# Substitutions in a minibinder against a cupin domain protein

The target was a cupin domain-containing protein from Rhodocyclales.

Target sequence: MDEEPKRSVITESTDAVVVMWHLLPGQRIRPHVHPNGQDTWIVMSGSGDYSPCDGVTTTPISCGQIVVAHSGQVHGVLNNTNEPLQILSVVCPANAGYVLA

Starting minibinder sequence: GKKIRFIVRPEDPTVHFELDDFPDLAVTYDKDLEIISIAPKNPSDTITKEEYLEAAAIATAGANYIYENPDILQLEEVELTV

The two are predicted to dock like this:
């Protein structure tokens, strides 16, 4: 089984990348930043442990919450539950960059 | 447009949005964590997908407004076009 969460691309253009992240229990989206864009997450189902700012401090997020990571803001999540976590992600623009925190 | 009312207090990271079209929804924005939460004010109530999507559009517009206007330190009422 792949240790990286499944990333399903819904649509991609120069303006935006829209993906669904599928995190099995124990999987994570590593804390990272987009230097030149915004990543918006909508928690579609499940729950997880969200890593803002410094990549170390965490707070729970669950279905129905929306996370907005502006350019340069750290964001990551660990599925620390026994259920799948699904996150819809919208990155604007598509060439926003990616740098691990 | 769509009306959203909120109060920004410097000592409180949580901003409570009052959405005119959705008086029964509790909508909050944590401006330190950049998290928006949408839920019924009465926890035994449910929210439809349509209500959630409409409220989410308004709430994200309000959060972006606060982000773009970081000198808001007092009571504020804003009418947004969404």
């Amino acid at each position: 089984m792949d240790e990286e969460p499944k990333r399903s691309v819904i649509t991609e253009s120069t303006d935006a990348v829209v993906v669904m992240w599928h995190l099995l229990p124990g999987q994570r989206i590593r804390p990272h930043v987009h230097p030149n864009g915004q990543d918006t997450w909508i928690v579609m189902s499940g729950s997880g442990d969200y890593s803002p700012c410094d990549g170390v401090t965490t707070t729970p997020i669950s279905c129905g919450q929306i996370v907005v990571a502006h350019s340069g803001q750290v964001h990551g999540v660990l599925n620390n539950t026994n259920e799948p976590l699904q996150i819809l992600s919208v990155v604007c623009p598509a060439n926003a960059g990616y740098v691990l925190a | 447009g769509k009306k959203i009312r909120f109060i920004v207090r410097p000592e409180d990271p949580t901003v409570h949005f009052e959405l005119d079209d959705f008086p029964d929804l509790a909508v909050t924005y944590d401006k330190d964590l950049e998290i928006i939460s949408i839920a019924p004010k009465n926890p035994s109530d449910t929210i439809t997908k349509e209500e959630y999507l409409e409220a989410a559009a308004i709430a994200t517009a309000g959060a972006n407004y606060i982000y773009e206007n970081p000198d808001i330190l007092q009571l504020e009422e804003v009418e947004l076009t969404v």

All structures and effects on binding described here were computational predictions rather than measurements.

Step 1. E34Q with I35G was flagged for a large predicted loss of affinity. In the starting design, the first reference, both residues lay on binder strand 4. E34 made a backbone hydrogen bond with target V68 and touched V68 and H70, while I35 rested against target Y50 and Q65. The variant could not be placed reliably. Glycine may have removed packing and loosened the strand, though neither substitution was isolated.

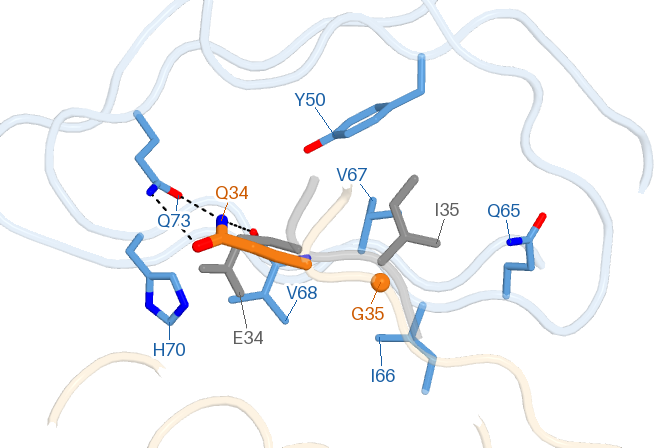
E34Q and I35G near target Y50, Q65, V68 and H70, with old side chains gray, new ones orange and target residues blue. Dashes in these pictures mark polar contacts in a single prediction; the text counts only contacts that most of the models share.

Step 2. Judged against the reference, the Y67Q variant's predicted hold was looser. Position 67, on binder helix 1, touched target H70 as either residue. New contacts elsewhere, including a hydrogen bond from the binder's L33 backbone to target Y50, did not compensate. An aromatic ring probably suited the histidine better than a flexible amide did.

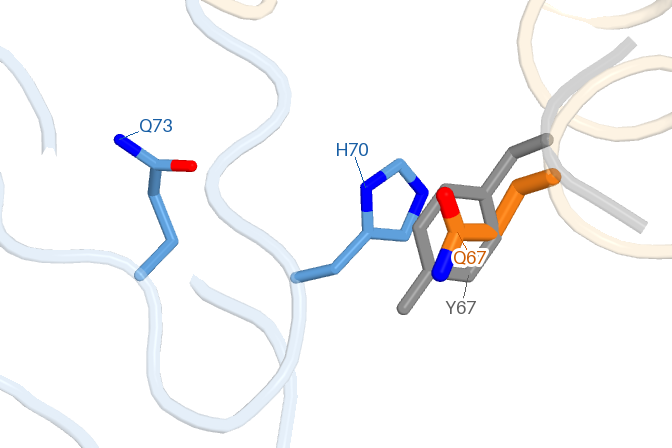
Y67Q beside target H70 and Q73.

Step 3. Modeling suggested that, with E34Q, I36M, Y52W and Y67A, the binder lost much affinity. In the reference, strand residue I36 paired its backbone with target I66 and packed against that side chain, while helix residue Y52 hydrogen-bonded to the backbone of target G64. Tryptophan lacked tyrosine's hydroxyl and alanine its ring, but without a dependable pose the causes could not be separated.

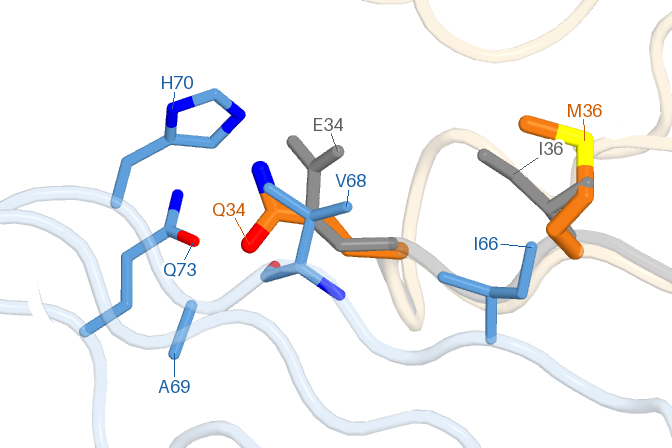
E34Q and I36M overlaid on the earlier pose, near target I66, V68 and H70.

Step 4. With E34Q, I35Y, A56W and Y67L, predicted affinity fell sharply. The binder's A56, on helix 1, had only grazed target I66. Large rings there and at position 35 may have crowded the interface, although no reliable complex emerged to show this.

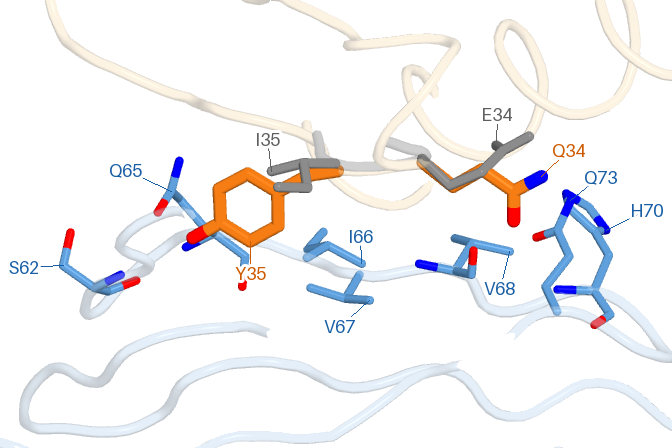
I35Y and E34Q overlaid on the earlier pose, near target Q65, V68 and H70.

Step 5. For the E34G and S37P variant, the computed verdict was a severely impaired binder. S37, on binder strand 4, had hydrogen-bonded to target Q65, and the variant found no convincing position. Proline lacks both a hydroxyl and a backbone NH and fits poorly within strands, making it a plausible but unconfirmed cause.

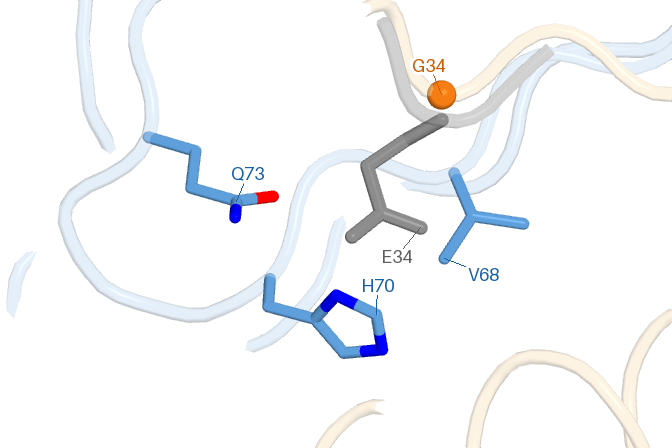
E34G beside target V68, H70 and Q73.

Step 6. I35Q alone drew a flag for a large predicted affinity loss. The isoleucine's packing against target Y50 and Q65 gave way to an uncertain pose. This suggested that the site favored a hydrophobic, beta-branched side chain, which could both cover the tyrosine ring and keep the strand extended.

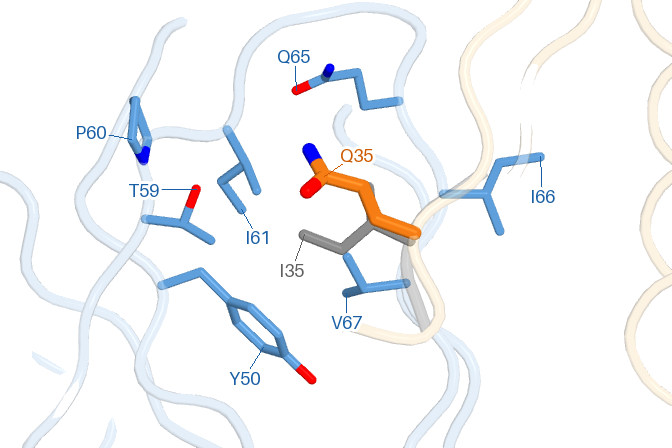
I35Q among target Y50, I61, Q65 and V67.

Step 7. Compared with the reference, the Y67K variant's modeled hold was far looser. Tyrosine had lain against target H70, whereas the lysine variant could not be docked with confidence. Together with step 2, this implied that flexible polar or charged chains were poor replacements for the ring.

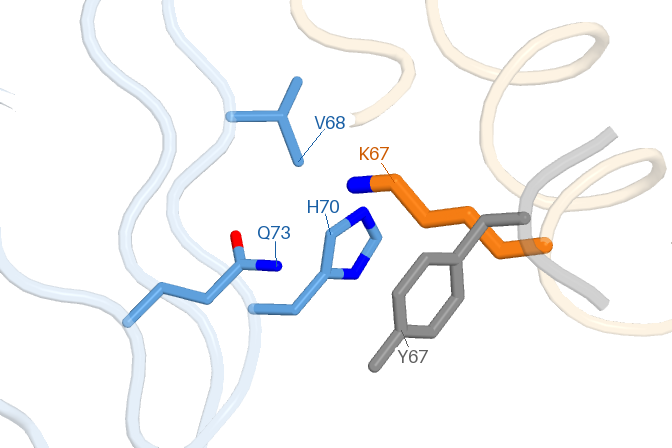
Y67K overlaid on the earlier pose, near target V68, H70 and Q73.

Step 8. Modeling indicated that E34K, I36N, Y52L and Y67M together cost the binder much of its affinity. No trustworthy pose remained. Asparagine put a polar group where isoleucine had met target I66, and the tyrosines facing target G64 and H70 were both removed. Any of these changes could have contributed.

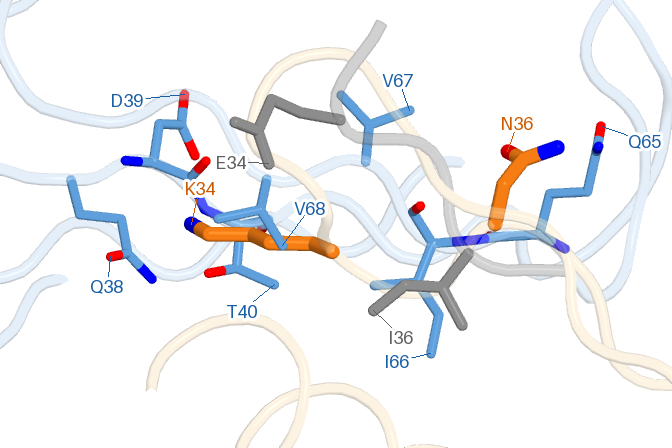
E34K and I36N overlaid on the earlier pose, near target T40, I66 and V68.

Step 9. With E34I and Y52N, predicted affinity stayed about where it was, and the reference was retained. The binder's I34 kept the backbone bond to target V68 and packed against target V67, V68, A69 and Q73. N52 lost the tyrosine's bond to target G64 and made no lasting contact. Added packing, along with new hydrogen bonds from binder L33 to target Y50 and binder N64 to target Q38, may have offset that loss.

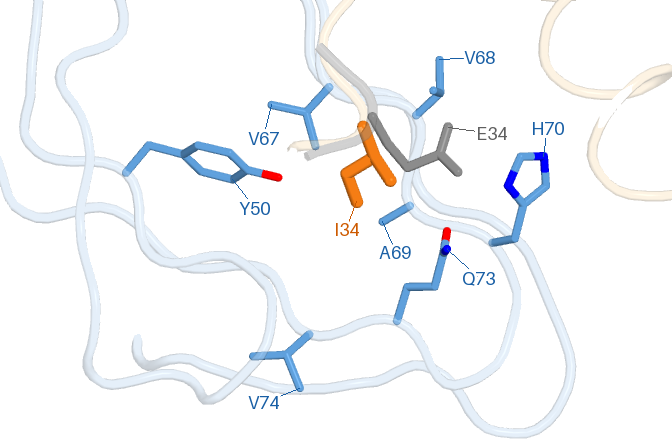
E34I among target V67, V68, A69 and Q73.

Step 10. The I36K and Y52F variant was computed to be a much poorer binder, with no dependable pose. Phenylalanine removed the hydroxyl available to target G64, and lysine set a charge against hydrophobic target I66. Since step 9 had tolerated losing the tyrosine, lysine was the likelier cause.

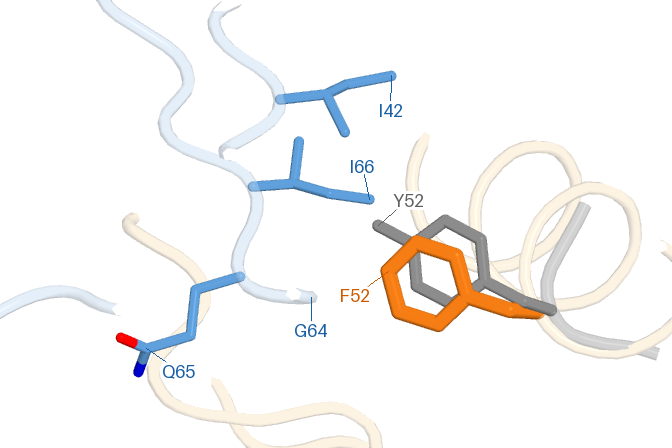
Y52F overlaid on the earlier pose, near target I42, G64 and I66.

Step 11. The set I36L, Y52G, A56Q and N64T was flagged for a steep predicted drop in affinity. The binder's I36 and A56 had faced target I66, Y52 had bonded to target G64, and helix residue N64 had brushed target Q38 and H70. The variant's placement was unresolved. Glycine may have weakened the helix, or glutamine may have fitted poorly beside target I66.

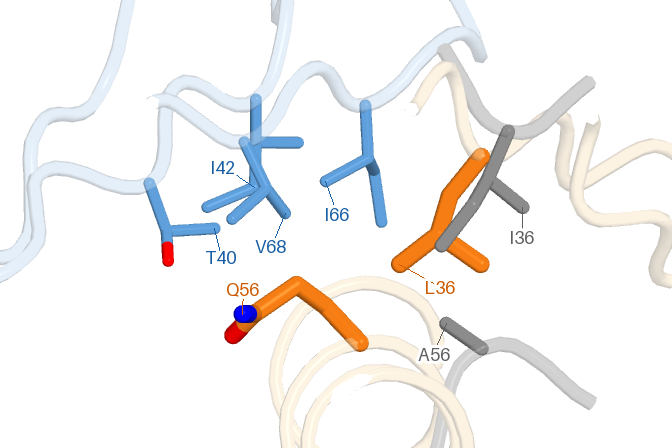
I36L and A56Q near target T40, I42, I66 and V68.

Step 12. Against the reference, the I36E variant's predicted grip was far weaker. Isoleucine had covered target I66, but glutamate yielded no reliable complex. Burying a carboxylate against a hydrocarbon surface is costly, which probably explained the result and agreed with the lysine and asparagine variants.

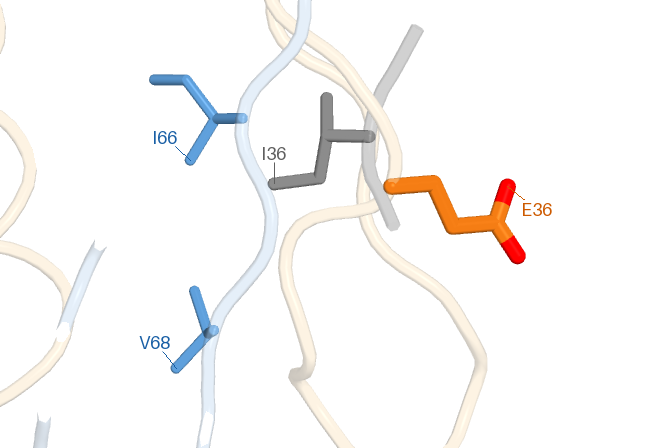
I36E beside target I66 and V68.

Step 13. Modeling suggested that, with K31Y, the binder gained greatly in affinity, and this variant became the reference. Neither residue at this loop position touched the target steadily. Elsewhere, binder I38 gained backbone pairing with target G64 and packing against I66, and binder Y52 bonded to the backbone of target V43. Binder L33 lost contact with target T59. The effect appeared indirect, perhaps through the loop settling the neighboring strand.

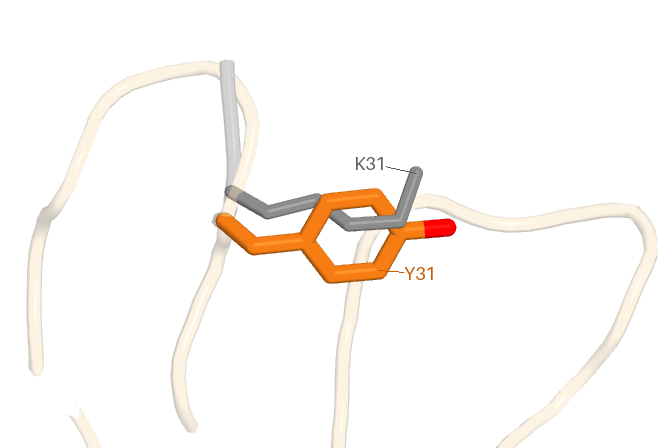
K31Y, with no target residue close enough to be drawn.

Step 14. With E34K and E76R added, predicted affinity rose, and both were carried forward. The binder's K34 kept the backbone bond to target V68 and the packing against V68 and H70, but lost a hydrogen bond to H70 that glutamate had made in the reference. Loop position 76 made no stable target contact before or after. The contacts did not explain the gain, though more positive charge might have suited this acidic target.

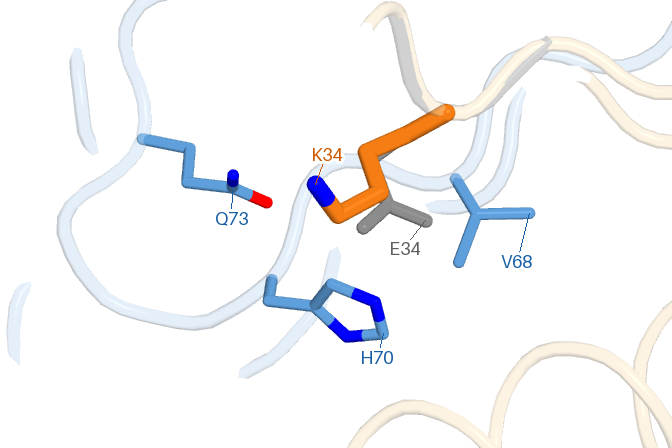
E34K beside target V68, H70 and Q73.

Step 15. For F6I, H16S, K34G and T60V together, the computed verdict was an improved binder, which became the reference. Binder positions 6 and 16, on strands 1 and 2, made no steady target contact. G34 gave up side-chain packing but kept its backbone bond to target V68. V60, on the helix, only skimmed target Q38, T40, I66 and V68, as threonine had. Binder N64 gained a hydrogen bond to target H70, while binder Y52 lost contact with target M44. No single substitution could be credited, but position 34 seemed not to need a side chain here.

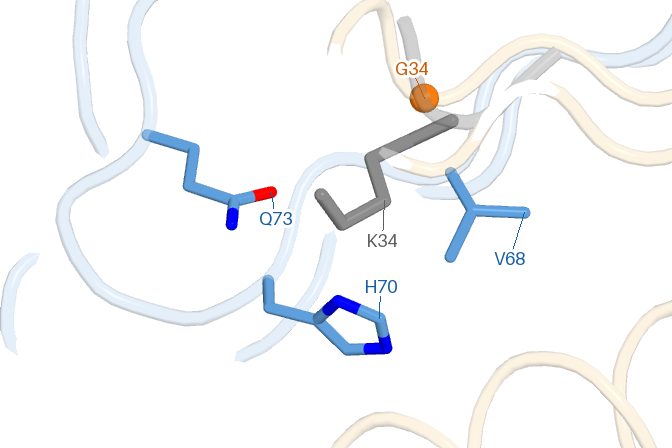
K34G beside target V68, H70 and Q73.

Step 16. A56P with N64T was flagged for a large predicted affinity loss. The binder's P56 still touched target I66, but the shorter T64 lost asparagine's hydrogen bonds to target Q38 and H70. Binder I38 also lost its packing against target I66, and binder Y52 its contacts with target I42 and V43. Proline may have distorted the helix, compounding the loss of polar contacts.

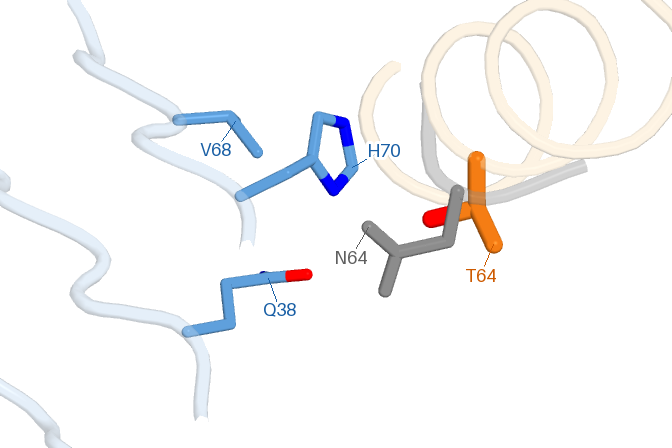
N64T near target Q38, V68 and H70.

Step 17. Judged against the reference, the variant with Y29I, I36L, I38L and L53F had a far looser predicted hold. On the binder's strands, I29 lost a faint contact with target H70, L36 kept target I66 but lost V68, and L38 lost its backbone bond to target G64. On the helix, F53 preserved packing against target I42 and M44, while Y52 lost bonds to the target V43 and Q65 backbones. Leucine, lacking isoleucine's beta branch, may have supported the strand less well, though this was not isolated.

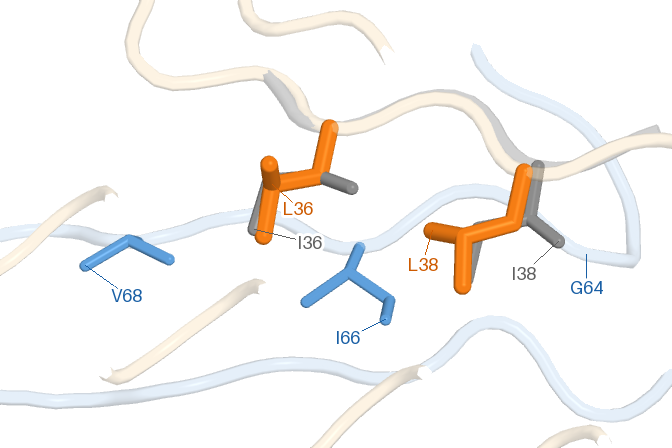
I36L and I38L near target G64, I66 and V68.

Step 18. Modeling suggested that, with S37N, K49L, N64V and Y67W, the binder lost affinity. Its N37 still bonded to target Q65, and W67 still lay against target H70. However, helix residue L49 lost lysine's packing against target M44, and V64 could not replace the hydrogen bonds to target Q38 and H70. Binder I38 also lost its hold on target G64 and I66. These losses probably outweighed new contacts from binder Y29 to target H70 and binder A63 to target V68.

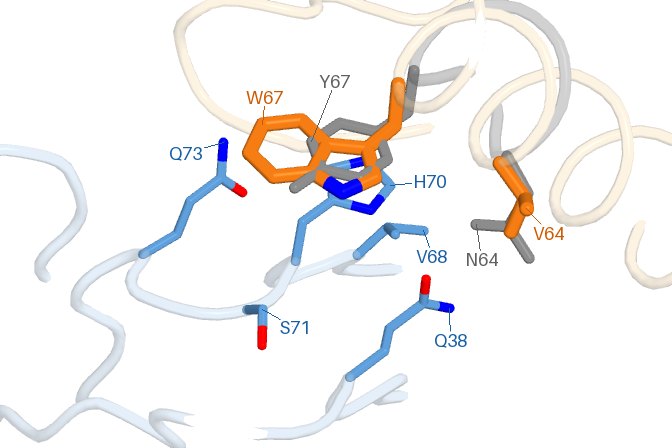
Y67W and N64V near target Q38, V68 and H70.

The best design was that of step 15, which carried F6I, H16S, K31Y, E34G, T60V and E76R. It had a confidently modeled interface and was predicted to bind far better than the starting design.

Final sequence: GKKIRIIVRPEDPTVSFELDDFPDLAVTYDYDLGIISIAPKNPSDTITKEEYLEAAAIAVAGANYIYENPDILQLREVELTV

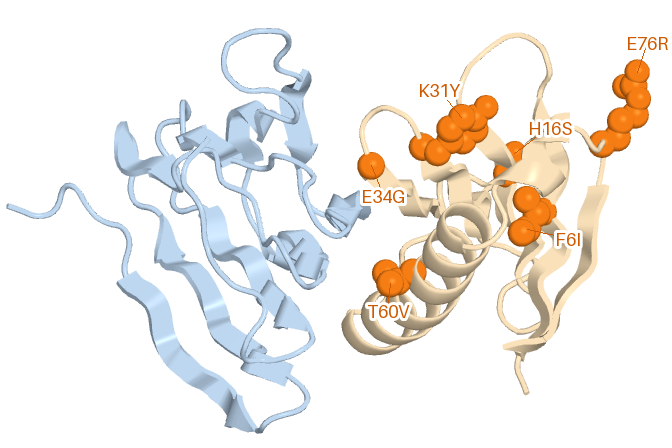
The final complex, with the target pale blue, the binder pale orange and side chains that differ from the start as orange spheres.

For this target, the predictions favored a binder strand pairing through its backbone at positions 34, 36 and 38 with target V68, I66 and G64. Isoleucine was preferred at 35, against target Y50 and Q65, and at 36 and 38, against target I66. A small polar residue at 37 bonded to target Q65. Position 34 accepted varied side chains, including glycine, in some combinations.

On the binder's helix, the favored arrangement placed K49, Y52, L53 and A56 over target I42, M44 and I66, with Y52 also bonding to the target backbone. Asparagine at 64 reached target Q38 and H70, and tyrosine at 67 covered H70. Tyrosine at loop position 31 gave a large predicted gain without steady contact of its own.

The predictions argued most directly against glutamine at binder position 35, glutamate at 36, and glutamine or lysine at 67. Proline in the contacting strand or helix, leucine at 36 or 38, and loss of N64 also looked unfavorable, although these were tested only alongside other substitutions.